# Fitting a minibinder to L-rhamnose mutarotase

A surface that mixes oily and charged groups poses an awkward chemical problem: a binder must cover the first without burying the second unpaired. This site on L-rhamnose mutarotase from a Chloroflexota bacterium had both, with phenylalanine, leucines and prolines among glutamates and arginines.

Target sequence: MRHALCGPSLPGAAPPPPTHRGRAYPFRKQTPTLPVNAVKIGLHTQLKPGAEERYEEYHRAVWPEVLEGIRRVGITKYVIFRDGPDLFHYIECDDYDRAIAELARSPLNQSWEAEMAPMTTVAHDFSGKGSDRMSLIFDL

Starting minibinder, 77 residues: QEKQYTKKEVKKRARGYLKEYKKYKKEGDDEDAELWLEEAWLLFLGSKDTIGVTEDDLDFDTSEELVKFAEKFLKSD

The two are predicted to dock like this:
Amino acid sequence: MRHALCGPSLPGAAPPPPTHRGRAYPFRKQTPTLPVNAVKIGLHTQLKPGAEERYEEYHRAVWPEVLEGIRRVGITKYVIFRDGPDLFHYIECDDYDRAIAELARSPLNQSWEAEMAPMTTVAHDFSGKGSDRMSLIFDL
Amino acid sequence: QEKQYTKKEVKKRARGYLKEYKKYKKEGDDEDAELWLEEAWLLFLGSKDTIGVTEDDLDFDTSEELVKFAEKFLKSD
């Protein structure tokens, strides 16, 4: 059994943080926001050689709840560029560290990441350590 | 680039998420239960056109309202 991927019944786990958007009560659209300065995030991840076509196939048919989950954590733009096995993600959001922390606890995100894992040699880092983060060096 | 579920597939996934919700409710773990209920909510939001509702129809004040919506949906044709 992969210990992290079905973690909804992890006994003795630390209590979840109390503050995330995922409080079930109420289930509503988030509060209206003024235009915000988006944080711009670049990520570098990597596919196993030969996994490119399968990876692209998954992204032509992303699960609707995954897409909605990404929007609900505050991600407003997400594109992925591929050059050979290398993947470059560009993300705009209001608070990336918060968004990643919320996704890391999501059983749905864990399920989606489990589908991606066999295809990658360098995966998206949900730990908060930022091992996949690229430096932003110019922002016009 | 969104997967297009059928209504039958939405029901199947909703049952799975509600099963997890109920499991954690029985165990008294309300926080984990609500994480799973939220997954059902996200499923319905992402599938609203397929199941014939609007985004406004999916605004709920309480977990109980969402559960009632989900159970009614699962019983529908």

Structures and binding changes alike came from a computer model, and none was measured. Each mutant was built from and compared with the reference, meaning the best design so far. Mutations always refer to the binder.

## Mutant 1: Tyr5 and Leu66

Tyrosine 5 to arginine was paired with leucine 66 to methionine. Tyr5, in the opening loop, had rested on target Pro64 and Glu65 and hydrogen-bonded to the latter; Leu66, in helix 3, had touched target Phe27.

Predicted binding was far weaker, and the starting design remained the reference. No reliable pose emerged. Losing a ring against proline may have hurt, but either mutation could have been responsible.

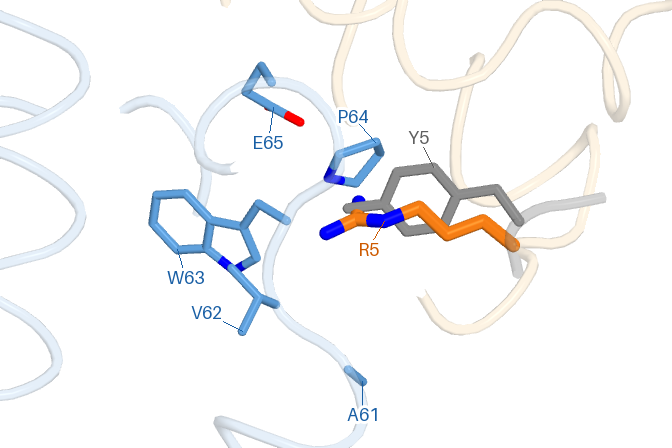
Tyrosine 5 to arginine near target Pro64 and Glu65, with the old side chain gray, the new one orange and target residues blue. In every panel, a dashed line is a polar contact in that particular model; some don't hold up in repeat predictions, and the text doesn't count them.

## Mutant 2: Gln1 and Tyr24

Glutamine 1 to leucine came with tyrosine 24 to glutamate. Gln1 had lain against target Arg60 and made backbone hydrogen bonds with Ala61 and Val62. Tyr24, in helix 1, had no lasting target contact.

The pair weakened predicted binding and was dropped. The model could not place the binder confidently, leaving the cause unclear.

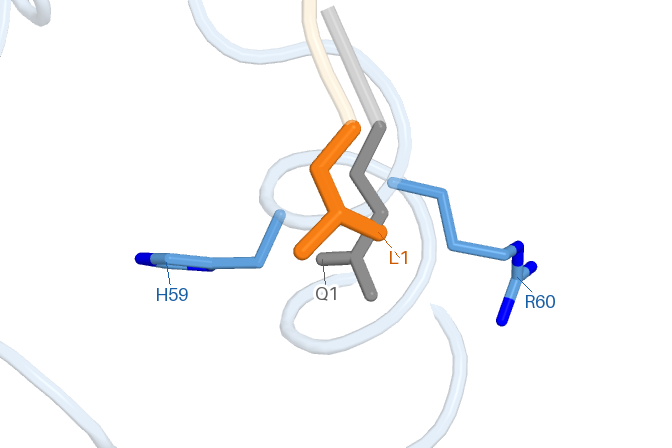
Glutamine 1 to leucine beside target His59 and Arg60.

## Mutant 3: Glu20 and Glu34

The mutations were glutamate 20 to aspartate in helix 1 and glutamate 34 to glutamine in helix 2. The old residues had only grazed target Pro8 and Ala24, respectively.

Predicted binding was essentially unchanged, so the reference stayed. Asp20 made no steady contact, while Gln34 settled against target Phe27. Both positions seemed peripheral.

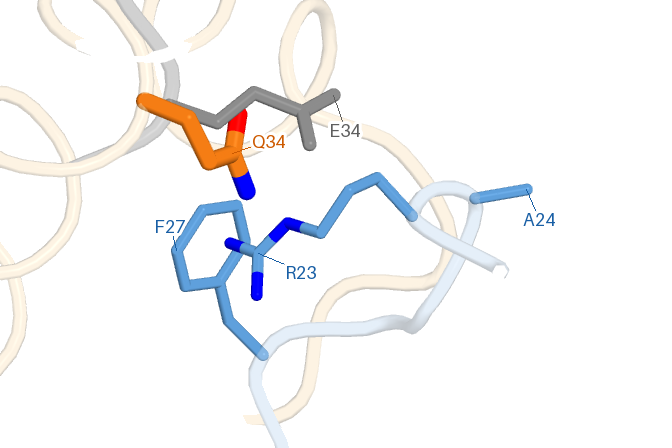
Glutamate 34 to glutamine with target Arg23, Ala24 and Phe27.

## Mutant 4: Leu66

Leucine 66 to valine shortened a helix 3 side chain that had leaned on target Phe27.

Predicted binding was stronger, and this became the reference. Val66 still touched Phe27, and binder Asp59 gained a hydrogen bond to the backbone of target Lys29. The smaller hydrophobic group may have let the neighboring loop sit closer.

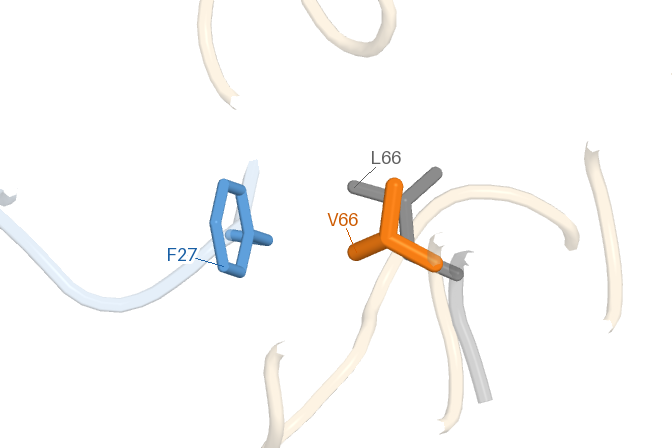
Leucine 66 to valine next to target Phe27.

## Mutant 5: Glu38 and Asp56

Glutamate 38 to methionine accompanied aspartate 56 to glutamate. Glu38, in helix 2, had formed a salt bridge with target Arg72; the loop residue Asp56 had no regular partner.

The model predicted stronger binding, and both mutations were kept. In a shifted pose, Met38 packed against target Phe27 and Arg72, while Glu56 stayed unengaged. Covering a ring and arginine's hydrocarbon stem plausibly outweighed an exposed salt bridge, although neither mutation was tested alone.

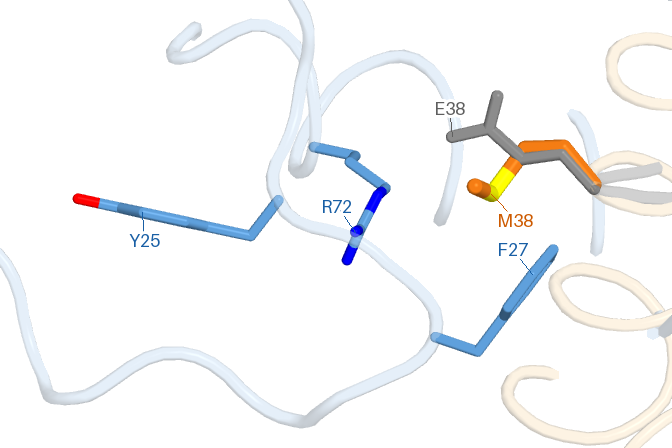
Glutamate 38 to methionine near target Tyr25, Phe27 and Arg72, with the old binder overlaid on the new pose.

## Mutant 6: Leu37 and Leu43

Helix 2 received leucine 37 to aspartate and leucine 43 to glutamine. Leu37 had covered part of target Phe27, and Leu43 had lain against target Glu65.

Predicted binding became much weaker, and the mutant was discarded. There was no trustworthy pose to inspect. Polar groups are costly to bury, which probably mattered on this helix face.

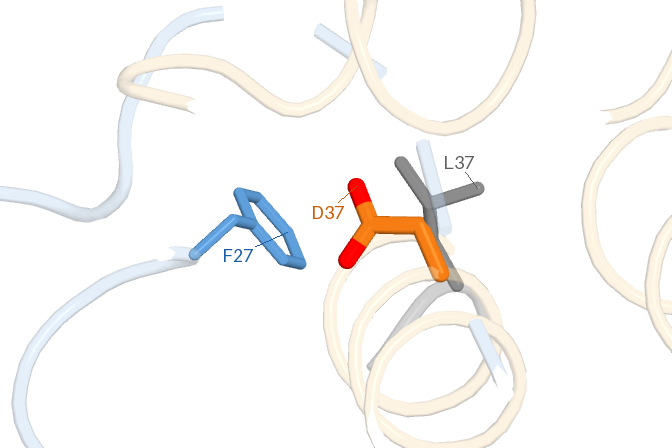
Leucine 37 to aspartate beside target Phe27, with the mutant overlaid on the earlier pose.

## Mutant 7: Glu2 and Ala40

Glutamate 2 to lysine was combined with alanine 40 to asparagine. Glu2 had touched target Pro64 and Leu67; Ala40, in helix 2, had no consistent target contact.

With weaker predicted binding, neither was retained. The pose moved, Lys2 kept only Leu67, and binder Lys3 lost target Trp63. Asn40 made no steady contact. The opening loop may have loosened, though asparagine is also a poorer helix former than alanine.

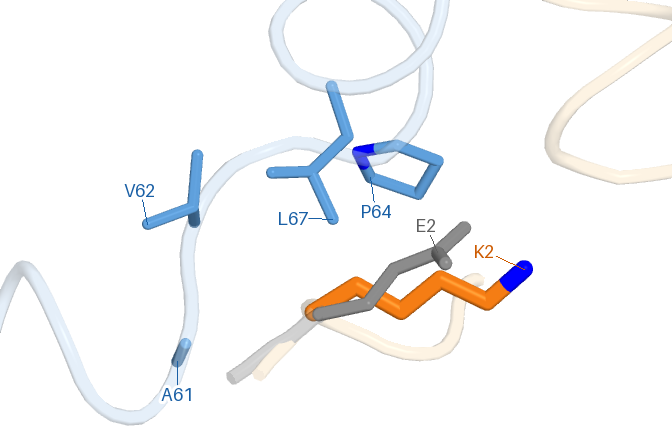
Glutamate 2 to lysine near target Pro64 and Leu67.

## Mutant 8: Lys3 and Leu45

This mutant carried lysine 3 to leucine and leucine 45 to proline. Lys3 had packed against target Ala61 and Trp63, with a backbone hydrogen bond to Val62. Leu45 had met target Glu68.

Far weaker predicted binding left the reference in place. No dependable pose was found. Proline lacks the backbone NH that helices use and could have distorted helix 2, but Leu3 may also have contributed.

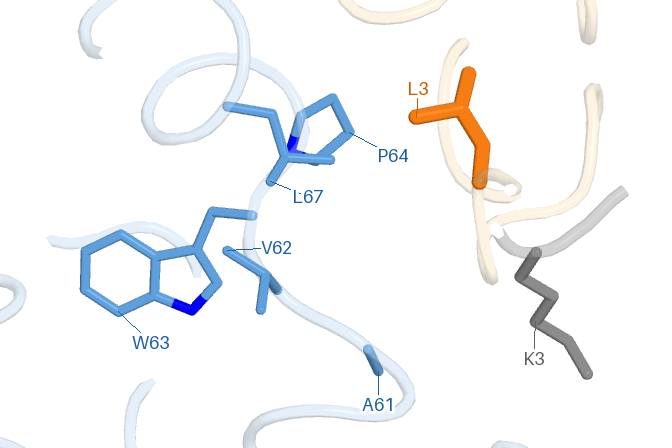
Lysine 3 to leucine with target Ala61, Val62 and Trp63.

## Mutant 9: Asp61

Aspartate 61 to leucine replaced a loop residue that had formed a salt bridge with target Arg28.

Binding was predicted to be weaker, so Asp61 stayed. The binder adopted a different pose, in which Leu61 found no stable partner. The charge pair had probably helped position this loop, something leucine could not do.

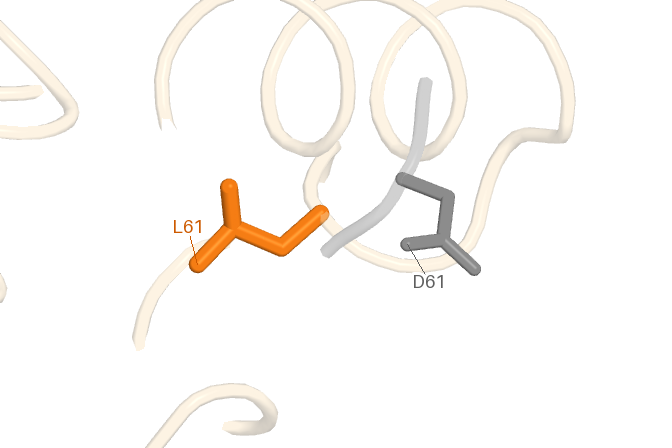
Aspartate 61 to leucine, with the old binder overlaid on the new pose and no target residue close enough to draw.

## Mutant 10: Glu2 and Ser47

Glutamate 2 to tyrosine went with serine 47 to alanine. Glu2 had contacted target Pro64 and Leu67, while Ser47, in helix 2, had brushed Pro64.

The prediction was for weaker binding, and both were set aside. After a shift in pose, Tyr2 touched only Leu67 and Ala47 had no steady contact. As in mutant 7, position 2 lost Pro64, suggesting that glutamate fitted better, though each test included another mutation.

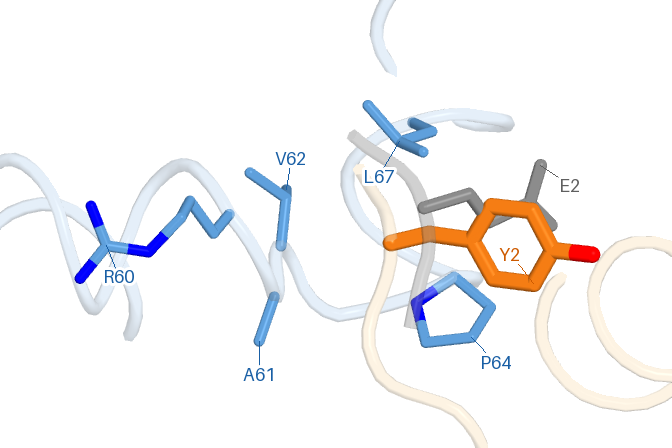
Glutamate 2 to tyrosine near target Pro64 and Leu67.

## Mutant 11: Ser63

Serine 63 to asparagine altered a helix 3 residue that had just reached target Phe27.

Predicted binding held about level, and the reference was unchanged. The pose shifted and Asn63 skimmed target Arg23 and Phe27, apparently too lightly to matter.

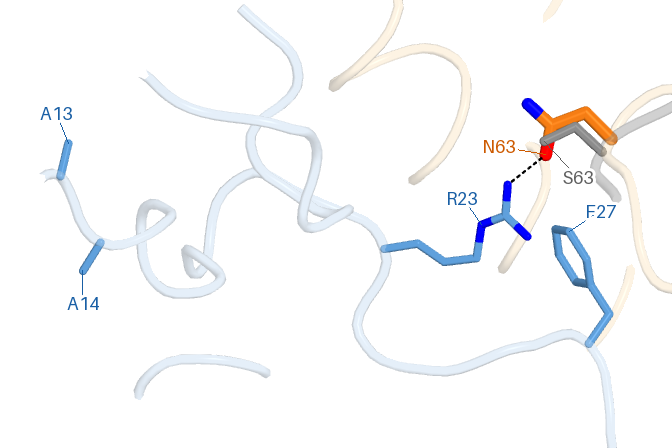
Serine 63 to asparagine with target Arg23 and Phe27.

## Mutant 12: Lys3 and Leu35

Lysine 3 to leucine returned, now with leucine 35 to tryptophan. Lys3 had lain along target Ala61 to Trp63, and Leu35, in helix 2, against target Pro107.

Predicted binding weakened sharply, and the pair was rejected. The binder's placement was uncertain. Tryptophan may have crowded Pro107, but Leu3, shared with mutant 8, was also a suspect.

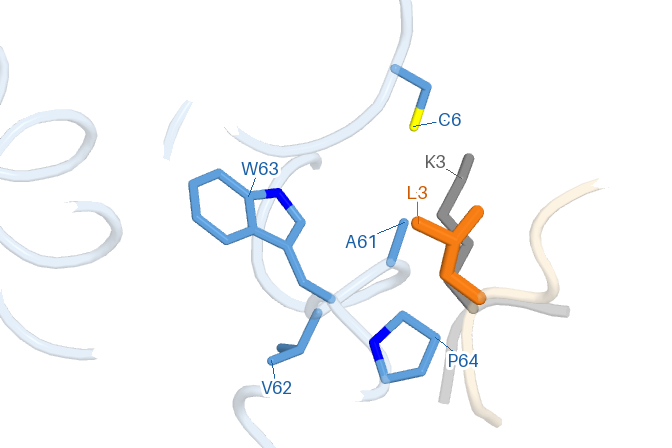
Lysine 3 to leucine beside target Ala61, Trp63 and Pro64.

## Mutant 13: Glu34

Glutamate 34 to isoleucine changed a helix 2 residue now making glancing contact with target Phe27.

Little changed in predicted binding, so Glu34 remained. Ile34 packed against target Tyr25 and Phe27. As with Gln34, extra contact brought no evident benefit, perhaps because this position lay at the rim.

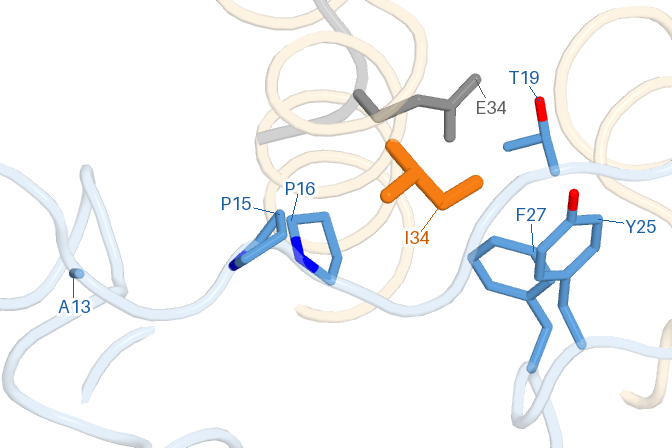
Glutamate 34 to isoleucine near target Tyr25 and Phe27.

## Mutant 14: Lys3 and Ala40

Lysine 3 to tyrosine was joined by alanine 40 to valine. Lys3 had touched target Ala61 and Trp63 and bonded to the Val62 backbone; Ala40 had no persistent target partner.

Stronger predicted binding made this the new reference. The pose shifted, with Tyr3 on target Ala61 and Pro64 and Val40 still unengaged. Binder Tyr5 gained target Trp63, while Gln1 lost its bond to target Val62. Binder Glu2 left target Pro64 and formed a salt bridge with Arg71, despite nearby Glu68. Aromatic rings pack well on proline, which might explain why this pair outperformed those containing Leu3, but Val40 could have shared the credit.

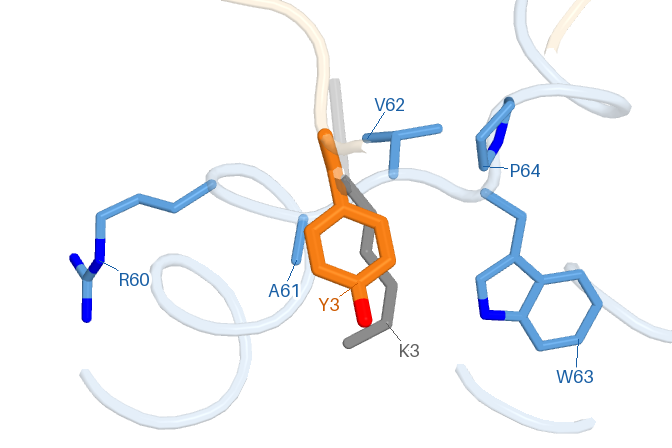
Lysine 3 to tyrosine with target Ala61, Trp63 and Pro64.

## Mutant 15: Ser63

Serine 63 to lysine lengthened a side chain that had only grazed target Phe27.

Predicted binding came out weaker, and serine stayed. Lys63 packed against Phe27 in a shifted pose. That contact did not explain the loss, though a positive charge may have been unwelcome near this arginine-rich target loop.

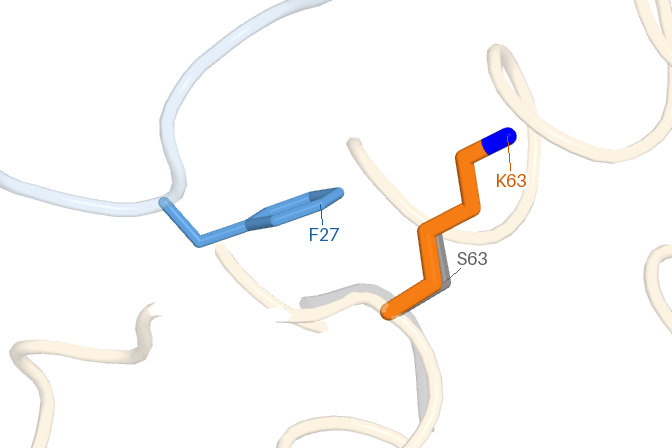
Serine 63 to lysine beside target Phe27, with the old binder overlaid on the new pose.

## Mutant 16: Ser63

Serine 63 to asparagine was tried again, now alongside Tyr3 and Val40. Ser63 had still been at the fringe of target Phe27.

This time predicted binding was stronger, and Asn63 entered the reference. The pose shifted, yet Asn63 made only faint contact with Phe27, offering no clear explanation. Given mutant 11, the effect seemed to depend on the rest of the binder.

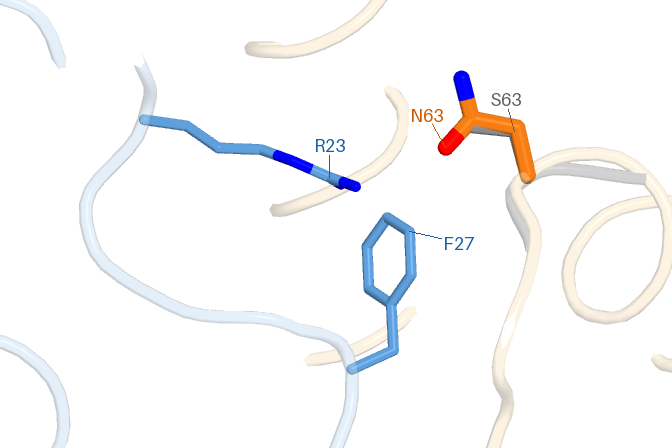
Serine 63 to asparagine near target Arg23 and Phe27, with the old binder overlaid on the new pose.

## Mutant 17: Arg13 and Glu39

Arginine 13 to lysine came with glutamate 39 to methionine. Arg13, in helix 1, had touched target Pro8 and formed a salt bridge with Glu65. Glu39, in helix 2, had packed against target Pro107 and Leu108, hydrogen-bonding to Ser106 and the Leu108 backbone.

Much weaker binding was predicted, and the reference stood. In the shifted pose, Lys13 scarcely reached Glu65, Met39 kept the packing without the hydrogen bonds, and binder Tyr17 lost target Leu108. Unlike the swap at position 38, this methionine covered nothing new, and the lost polar interactions together probably explained the decline.

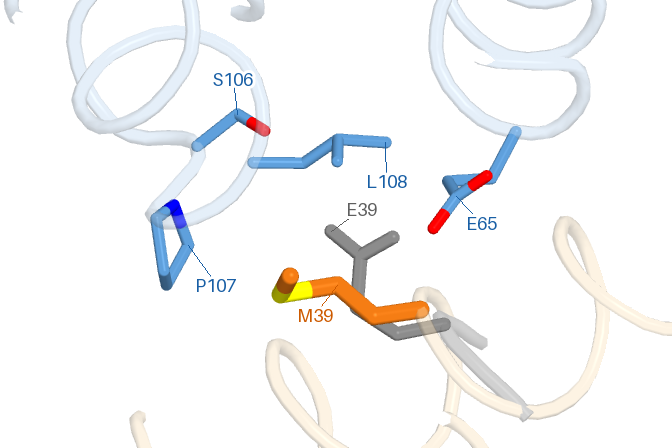
Glutamate 39 to methionine with target Ser106, Pro107 and Leu108.

## What this target wants from a binder

Mutant 16 was the best design, with a confidently modelled interface and far stronger predicted binding than the start. It carried Tyr3, Met38, Val40, Glu56, Asn63 and Val66.

Final sequence: QEYQYTKKEVKKRARGYLKEYKKYKKEGDDEDAELWLMEVWLLFLGSKDTIGVTEEDLDFDTNEEVVKFAEKFLKSD

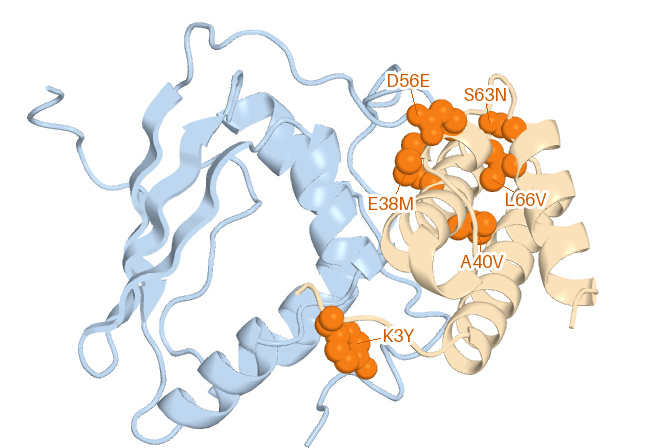
The final complex, with the target pale blue, the binder pale orange and side chains differing from the start as orange spheres.

The predictions favored hydrophobic cover for target Phe27, supplied by binder Leu37, Met38, Trp41, Phe60 and the compact Val66. Binder Leu42, Leu43 and Leu45 continued that surface along the target helix containing Glu65 and Glu68. Tyrosines at binder positions 3 and 5 suited target Pro64, while binder Leu35 and Trp36 covered target Pro107.

They also favored matched polar partners: binder Tyr5, Arg13 and Tyr17 for target Glu65, and binder Glu39 for target Ser106 and the Leu108 backbone. Acidic binder residues answered the target's positive charges, with Glu2 at Arg71, Glu55 at Lys29, and Asp59 and Asp61 at Arg28.

Single mutations argued against leucine at binder position 61 and lysine at 63, and showed little predicted return from extra hydrophobicity at 34. Paired mutations suggested, less certainly, avoiding polar replacements for the helix 2 leucines, proline within that helix, leucine at 3, tryptophan at 35, and changes that strip target Glu65 or Ser106 of their polar partners.